Designing a minibinder against an Oxalobacteraceae carboxypeptidase regulatory-like domain

An exposed β-strand poses a double chemical problem: its backbone needs hydrogen-bond partners in the proper register, while the side chains around it need compatible neighbors. At this site, on a carboxypeptidase regulatory-like domain-containing protein from Oxalobacteraceae, those side chains mixed positive charges with glutamines and hydrocarbon. All structures and binding outcomes here were predicted by computer, and none was measured.

Target sequence: MQIPVAGAAPSEVTSGQATYISGGVGSDEAAEMKSMASRYALEVVSVVKTEPREEYTADFRILIRDKTGKTVVDAVSEGPFFLANLPDGSYQVEAIQNDLRKLQRVLIKKGTHQRLVFVWPR

Starting binder, 66 residues: VIMYIRLPNGYVLIYEKGGIIYIIIEYRDDDDVPDYIQYVALNPENFDSDEEIIEVAKEFVEEFLA

In the starting model, the binder's fourth strand paired with the target, the backbones of Asp35, Ile37, Tyr39 and Ala41 bonding to target Val119, Val117, Arg115 and His113, respectively. The binder's helix lay across target Arg105, Leu107 and Lys109. This design served as the first lead, and each candidate was made from the current lead and compared with it.

Candidate 1. With Ile37Phe/Phe47Met/Phe60Tyr/Ala66Gly, predicted binding came out weaker than for the starting design. Binder Phe60 had rested against target Leu107, Lys109 and Thr112, where an added hydroxyl might be awkward to bury. No reliable complex emerged, however, and the four substitutions could not be judged separately.

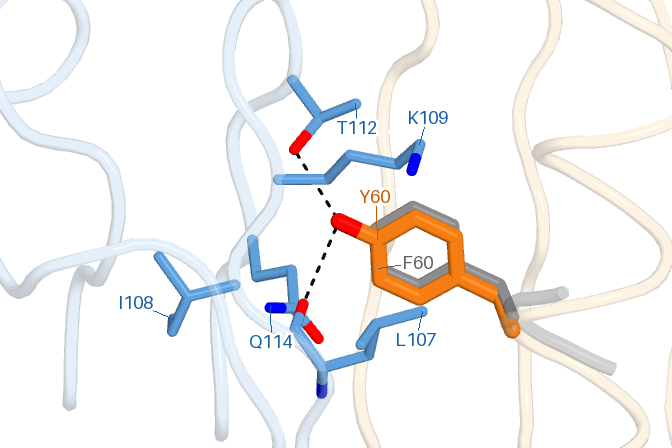
Phe60Tyr, with the old side chain gray, the new one orange, and target residues including Leu107, Lys109 and Thr112 blue. In every panel, a dashed line is a polar contact in that particular model; the description keeps to bonds found in a majority of the models.

Candidate 2. Phe47Glu was predicted to destabilize the complex. This loop phenylalanine had only grazed target Lys110, Gly111 and Thr112, yet the variant could not be placed with confidence. Such light contacts hardly explained the loss; perhaps the ring supported the binder's own loop.

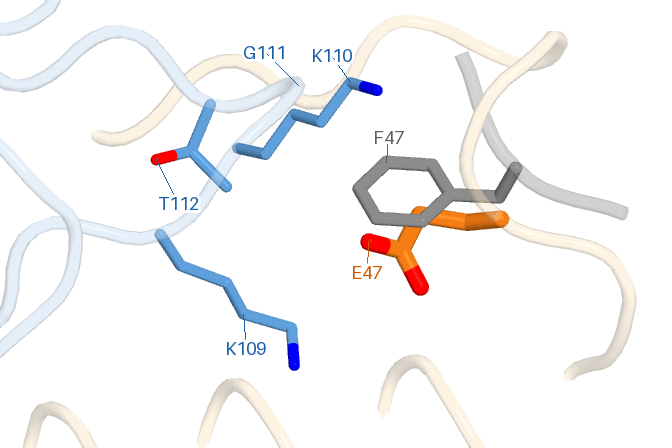
Phe47Glu beside target Lys110, Gly111 and Thr112.

Candidate 3. The Gln38Pro/Tyr39Leu/Leu42Phe/Glu63Ser variant was expected to bind far more weakly than the current lead. Its position on the target was uncertain. Gln38 had hydrogen-bonded to target Gln114, and Glu63 had formed a salt bridge with target Arg105. Proline also fits poorly within a β-strand, making it a plausible but unproven culprit.

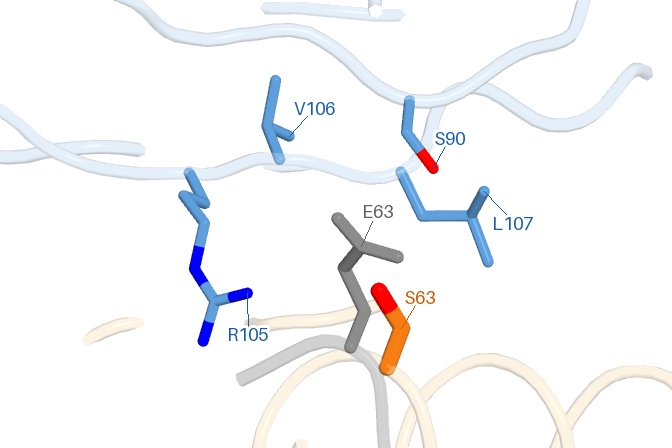
Glu63Ser near target Ser90, Arg105 and Leu107.

Candidate 4. Tyr39Ile seemed to help predicted binding and was carried forward. The backbone bond to target Arg115 survived, while the ring's packing against target Arg115 and Val117 disappeared. The contacts therefore did not explain the gain, though β-branched isoleucine favors extended backbones and may have steadied the pairing strand.

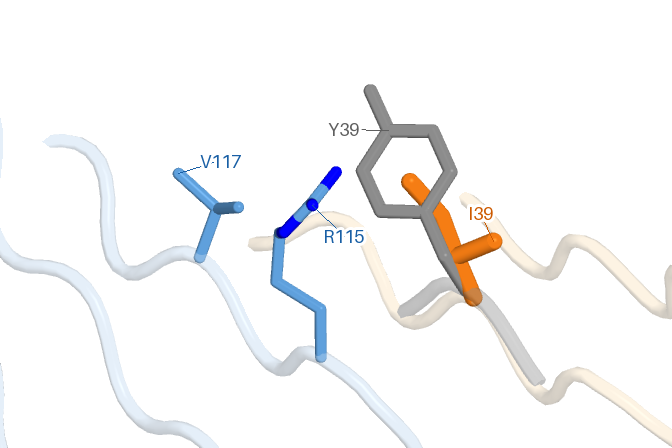
Tyr39Ile opposite target Arg115 and Val117.

Candidate 5. Pro34Ile/Tyr36Leu greatly improved modelled target engagement and became the current lead. Leu36 gave up the tyrosine's hydrogen bond to target Gln104 but still nestled against Gln104, Leu116 and Phe118. In the preceding loop, Ile34 only brushed target Lys49 and Val119. Either a better-fitting side chain at 36 or release from proline's backbone restraint could have contributed.

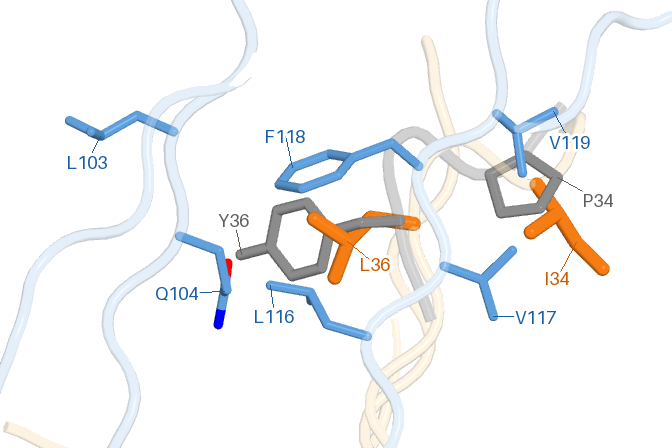
Tyr36Leu and Pro34Ile with target Gln104, Leu116, Phe118 and Val119.

Candidate 6. With Gly10Lys/Ile25Tyr/Gln38Ile/Ala41Gln, computed binding came out stronger, and all four substitutions were kept. Ile38 lost glutamine's hydrogen bonds to target Gln104 and Gln114 and lay against Gln104 and Leu116, suggesting that hydrocarbon suited this surface. Gln41 retained the backbone bond to target His113, while positions 10 and 25 made no persistent contact. Elsewhere, binder Phe47 settled against target Gly111, and Leu36 and Glu63 shed some contacts. No single substitution could be credited.

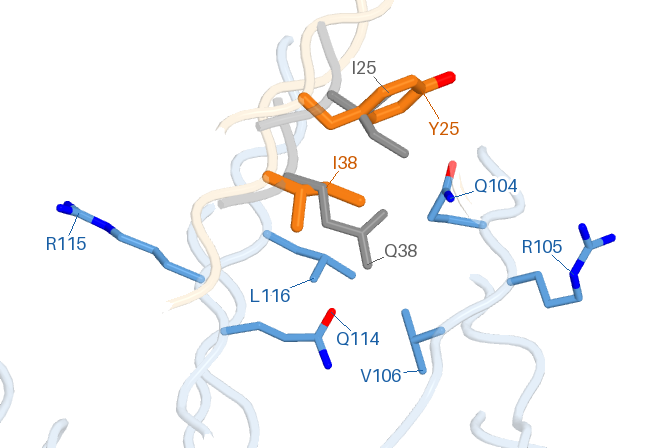
Gln38Ile and Ile25Tyr with target Gln104, Gln114 and Leu116.

Candidate 7. Ile34Val/Phe47Tyr/Val56Phe/Phe60Tyr was predicted to destabilize the complex severely. Helix residues Val56 and Phe60 had both leaned on target Lys109, so enlarging them together may have crowded that patch. Without a dependable model of the complex, this remained conjecture.

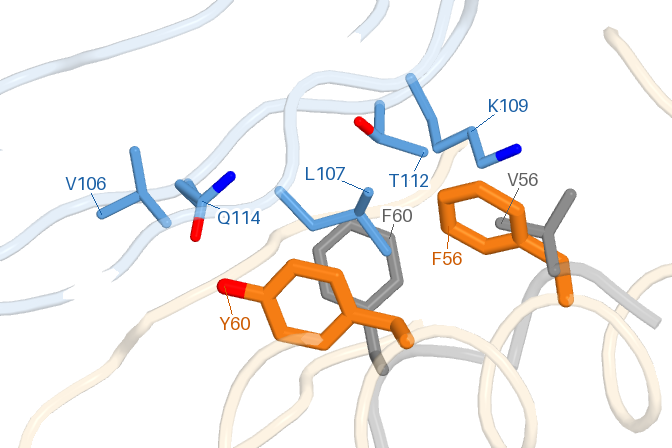
Phe60Tyr and Val56Phe, laid onto the earlier design's pose, near target Leu107, Lys109 and Thr112.

Candidate 8. The Ala66Gln variant and the current lead were expected to bind about equally. The terminal alanine had scarcely reached target Arg105, whereas glutamine hydrogen-bonded to it. A bond at a mobile chain end probably gained little over solvation by water, and Ala66 stayed.

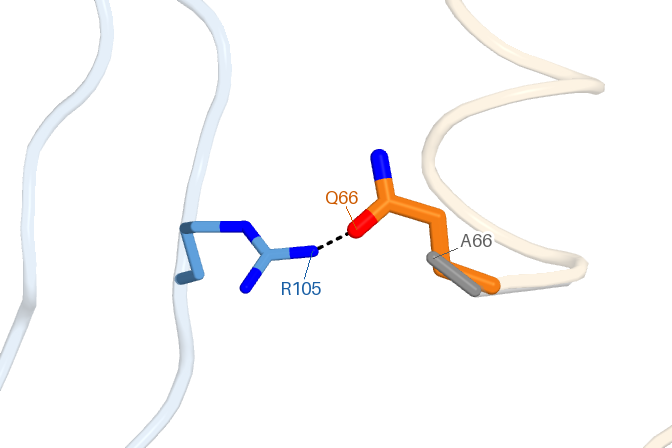
Ala66Gln beside target Arg105.

Candidate 9. Asp35Gly/Glu59Lys/Glu63Asp seemed to hurt predicted binding badly. The three original acids had formed salt bridges with target Lys102, Lys109 and Arg105, respectively. Removing one charge, reversing another and shortening the third side chain plausibly spoiled the match to this basic surface, although no trustworthy arrangement was available to inspect.

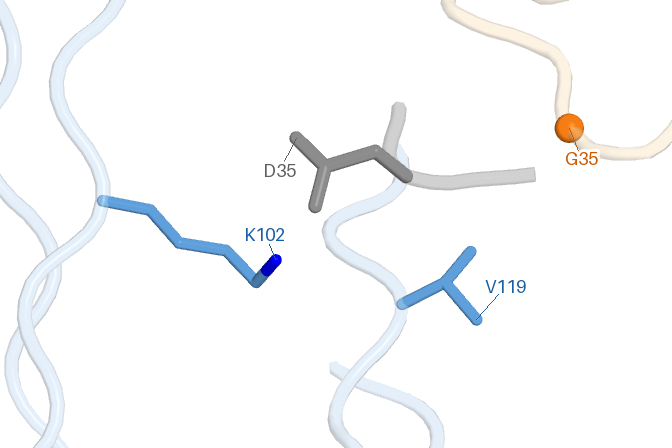
Asp35Gly, laid onto the earlier design's pose, with target Lys102 and Val119.

Candidate 10. Ile39Glu/Phe60Glu sharply reduced modelled target engagement. Glu39 kept the backbone bond to target Arg115 but no longer packed against it. Glu60 touched target Leu107 while losing Lys109 and Thr112, and binder Asn46 lost its bond to target Gly111. Neither new acid formed a salt bridge, suggesting that negative charge alone could not replace nonpolar packing.

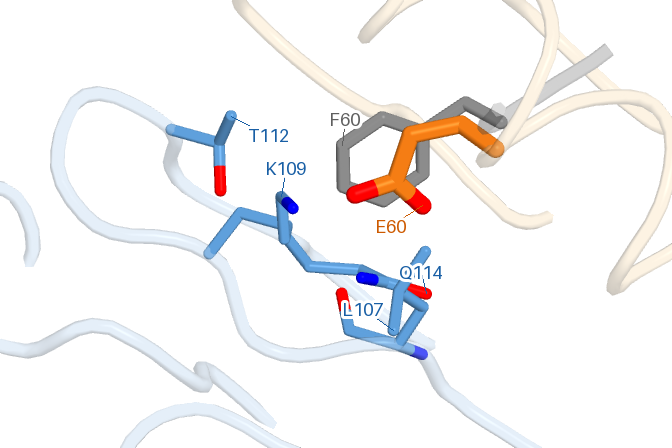
Phe60Glu among target Leu107, Lys109 and Thr112.

Candidate 11. With Asp35Trp/Phe60Leu, predicted binding came out far weaker than for the current lead. Tryptophan could not reproduce the salt bridge to target Lys102, and leucine offered less surface than the ring that had spanned target Leu107, Lys109 and Thr112. Either could have mattered, and the binding geometry was unresolved.

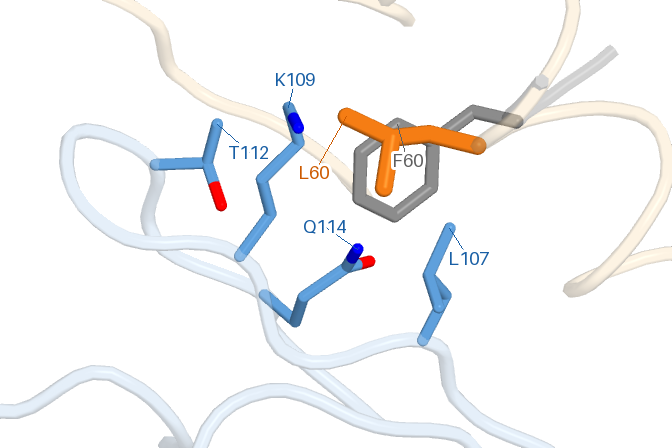
Phe60Leu among target Leu107, Lys109 and Thr112.

Candidate 12. Asp35Glu/Ile37Leu left the computed stability of the complex essentially unchanged and was not adopted. Glu35 preserved both the salt bridge to target Lys102 and the backbone bond to Val119, so charge appeared to matter more than length. Leu37 added side-chain contact with target Val117 without evident net benefit.

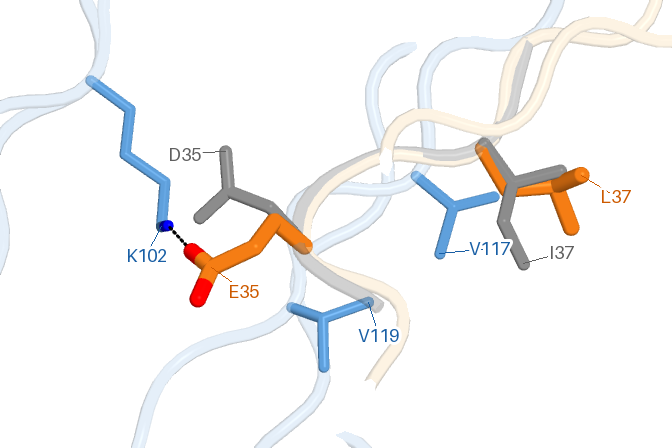
Asp35Glu and Ile37Leu with target Lys102, Val117 and Val119.

Candidate 13. The Leu42Lys variant was expected to bind far more weakly than the current lead. Leu42, at the end of the pairing strand, had made only glancing contact with target Thr112, too little to explain why no convincing complex emerged. The leucine may have served the binder's own hydrophobic packing, where a charge would be costly.

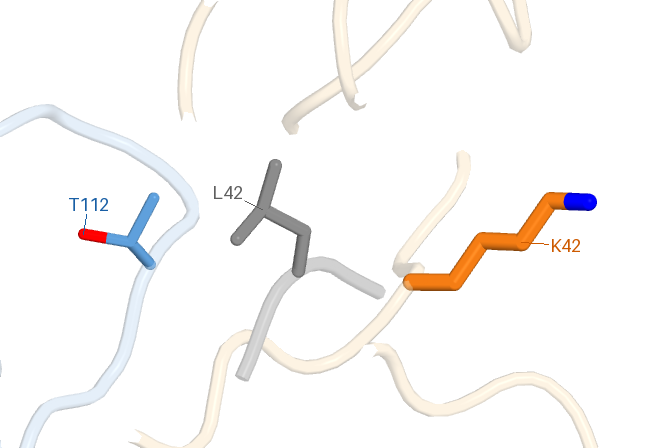
Leu42Lys, laid onto the earlier design's pose, near target Thr112.

Candidate 14. Asp32Gly/Val33Glu/Glu63Thr seemed to help predicted binding and became the current lead. In the loop, Glu33 turned valine's simple contact with target Lys49 into a salt bridge, while position 32 still had no lasting target contact. On the helix, Thr63 surrendered the salt bridge to target Arg105 but lay against Arg105, Val106 and Leu107. The new ion pair and the broader packing were both plausible contributors.

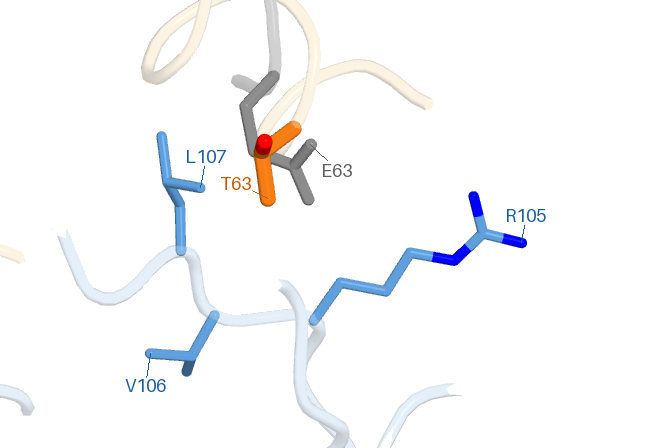
Glu63Thr beside target Arg105, Val106 and Leu107.

Candidate 15. Leu13Ile/Leu42Ile gave modelled target engagement comparable to that of the current lead, which was retained. Position 13 had no steady partner on the target, and Ile42 skimmed target Thr112 as leucine had. Although binder Glu59 lost its salt bridge to target Lys109, the result fitted a preference for an aliphatic residue at 42.

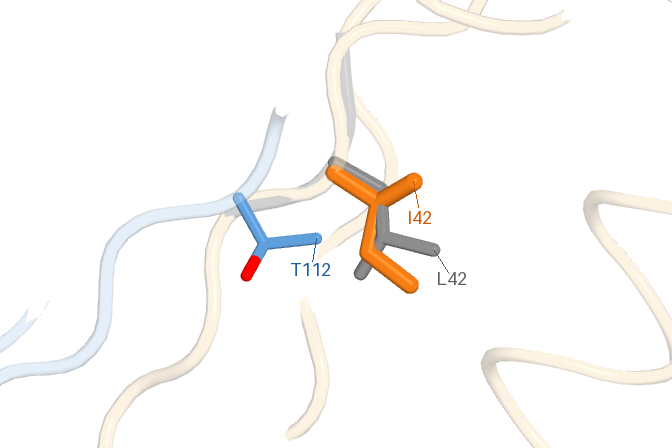
Leu42Ile near target Thr112.

Candidate 16. With Ile39Trp/Glu59Val/Phe60Val, computed binding came out weaker. Trp39 added packing against target Arg115, but both helix valines contacted only target Leu107. The salt bridge to target Lys109, the ring's contacts with Lys109 and Thr112, and the bond from binder Asn46 to target Gly111 all disappeared, probably outweighing anything tryptophan offered.

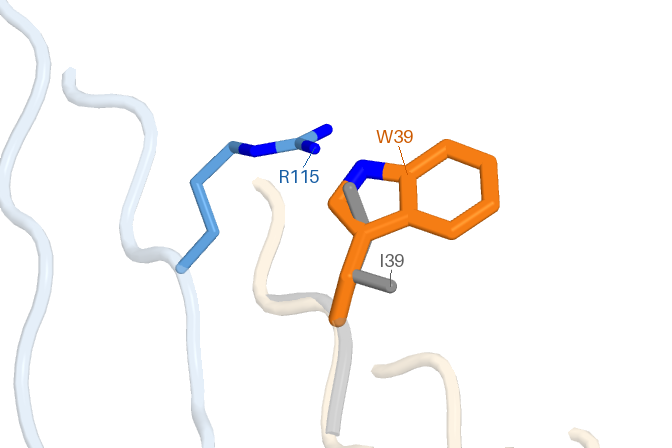
Ile39Trp opposite target Arg115.

Candidate 17. Ile34Trp/Val40Gln/Asn46Thr/Thr63Ile was predicted to destabilize the complex greatly. All four original residues had engaged the target: Ile34 at Lys49 and Val119, Val40 at Gln114, Asn46 at Gly111, and Thr63 from Arg105 to Leu107. The variant could not be positioned reliably, leaving the responsible substitution unknown.

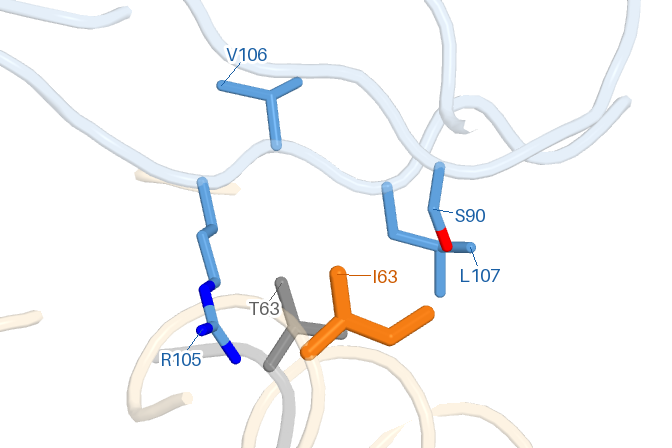
Thr63Ile, laid onto the earlier design's pose, with target Arg105, Val106 and Leu107.

The best design overall was candidate 14, which also carried the substitutions of candidates 4, 5 and 6. Its interface was confidently modelled, and its predicted binding was far better than that of the starting design.

Final binder: VIMYIRLPNKYVLIYEKGGIIYIIYEYRDDDGEIDLIIIVQLNPENFDSDEEIIEVAKEFVETFLA

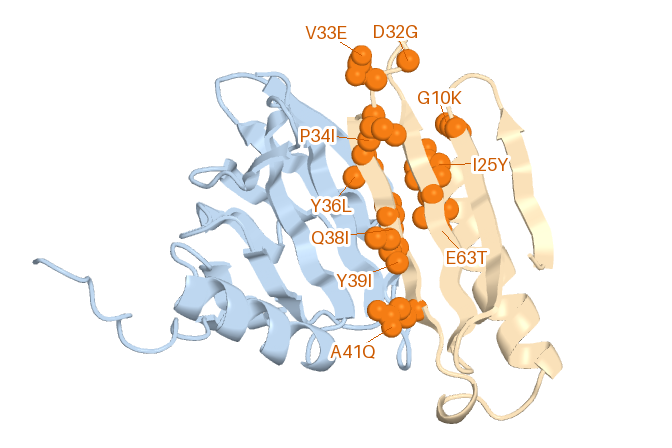
The whole final complex, with the target pale blue, the binder pale orange, and side chains that differ from the start as orange spheres.

The predictions favored a binder strand paired through the backbones of positions 35, 37, 39 and 41 with the target stretch from Val119 to His113. Along that strand they favored aliphatic side chains: Leu36 and Ile38 over the target surface around Gln104 and Leu116, and Ile39, the only gain traced to a single substitution. Acids suited positions where they reached a particular lysine, with binder 33, 35 and 59 meeting target Lys49, Lys102 and Lys109, although the last bridge appeared dispensable in one candidate.

Beside the strand, the favored design kept Phe60 across target Leu107, Lys109 and Thr112, a compact Thr63 against target Arg105 to Leu107, and Asn46 bonded to the backbone of target Gly111. Every candidate that replaced Phe60 fared worse, though each carried other substitutions too. With the same caveat, the predictions argued against proline within the pairing strand and against losing the acid at 35. Most directly, they disfavored Leu42Lys and Phe47Glu, each of which put a charge in place of a hydrophobic side chain that had hardly touched the target.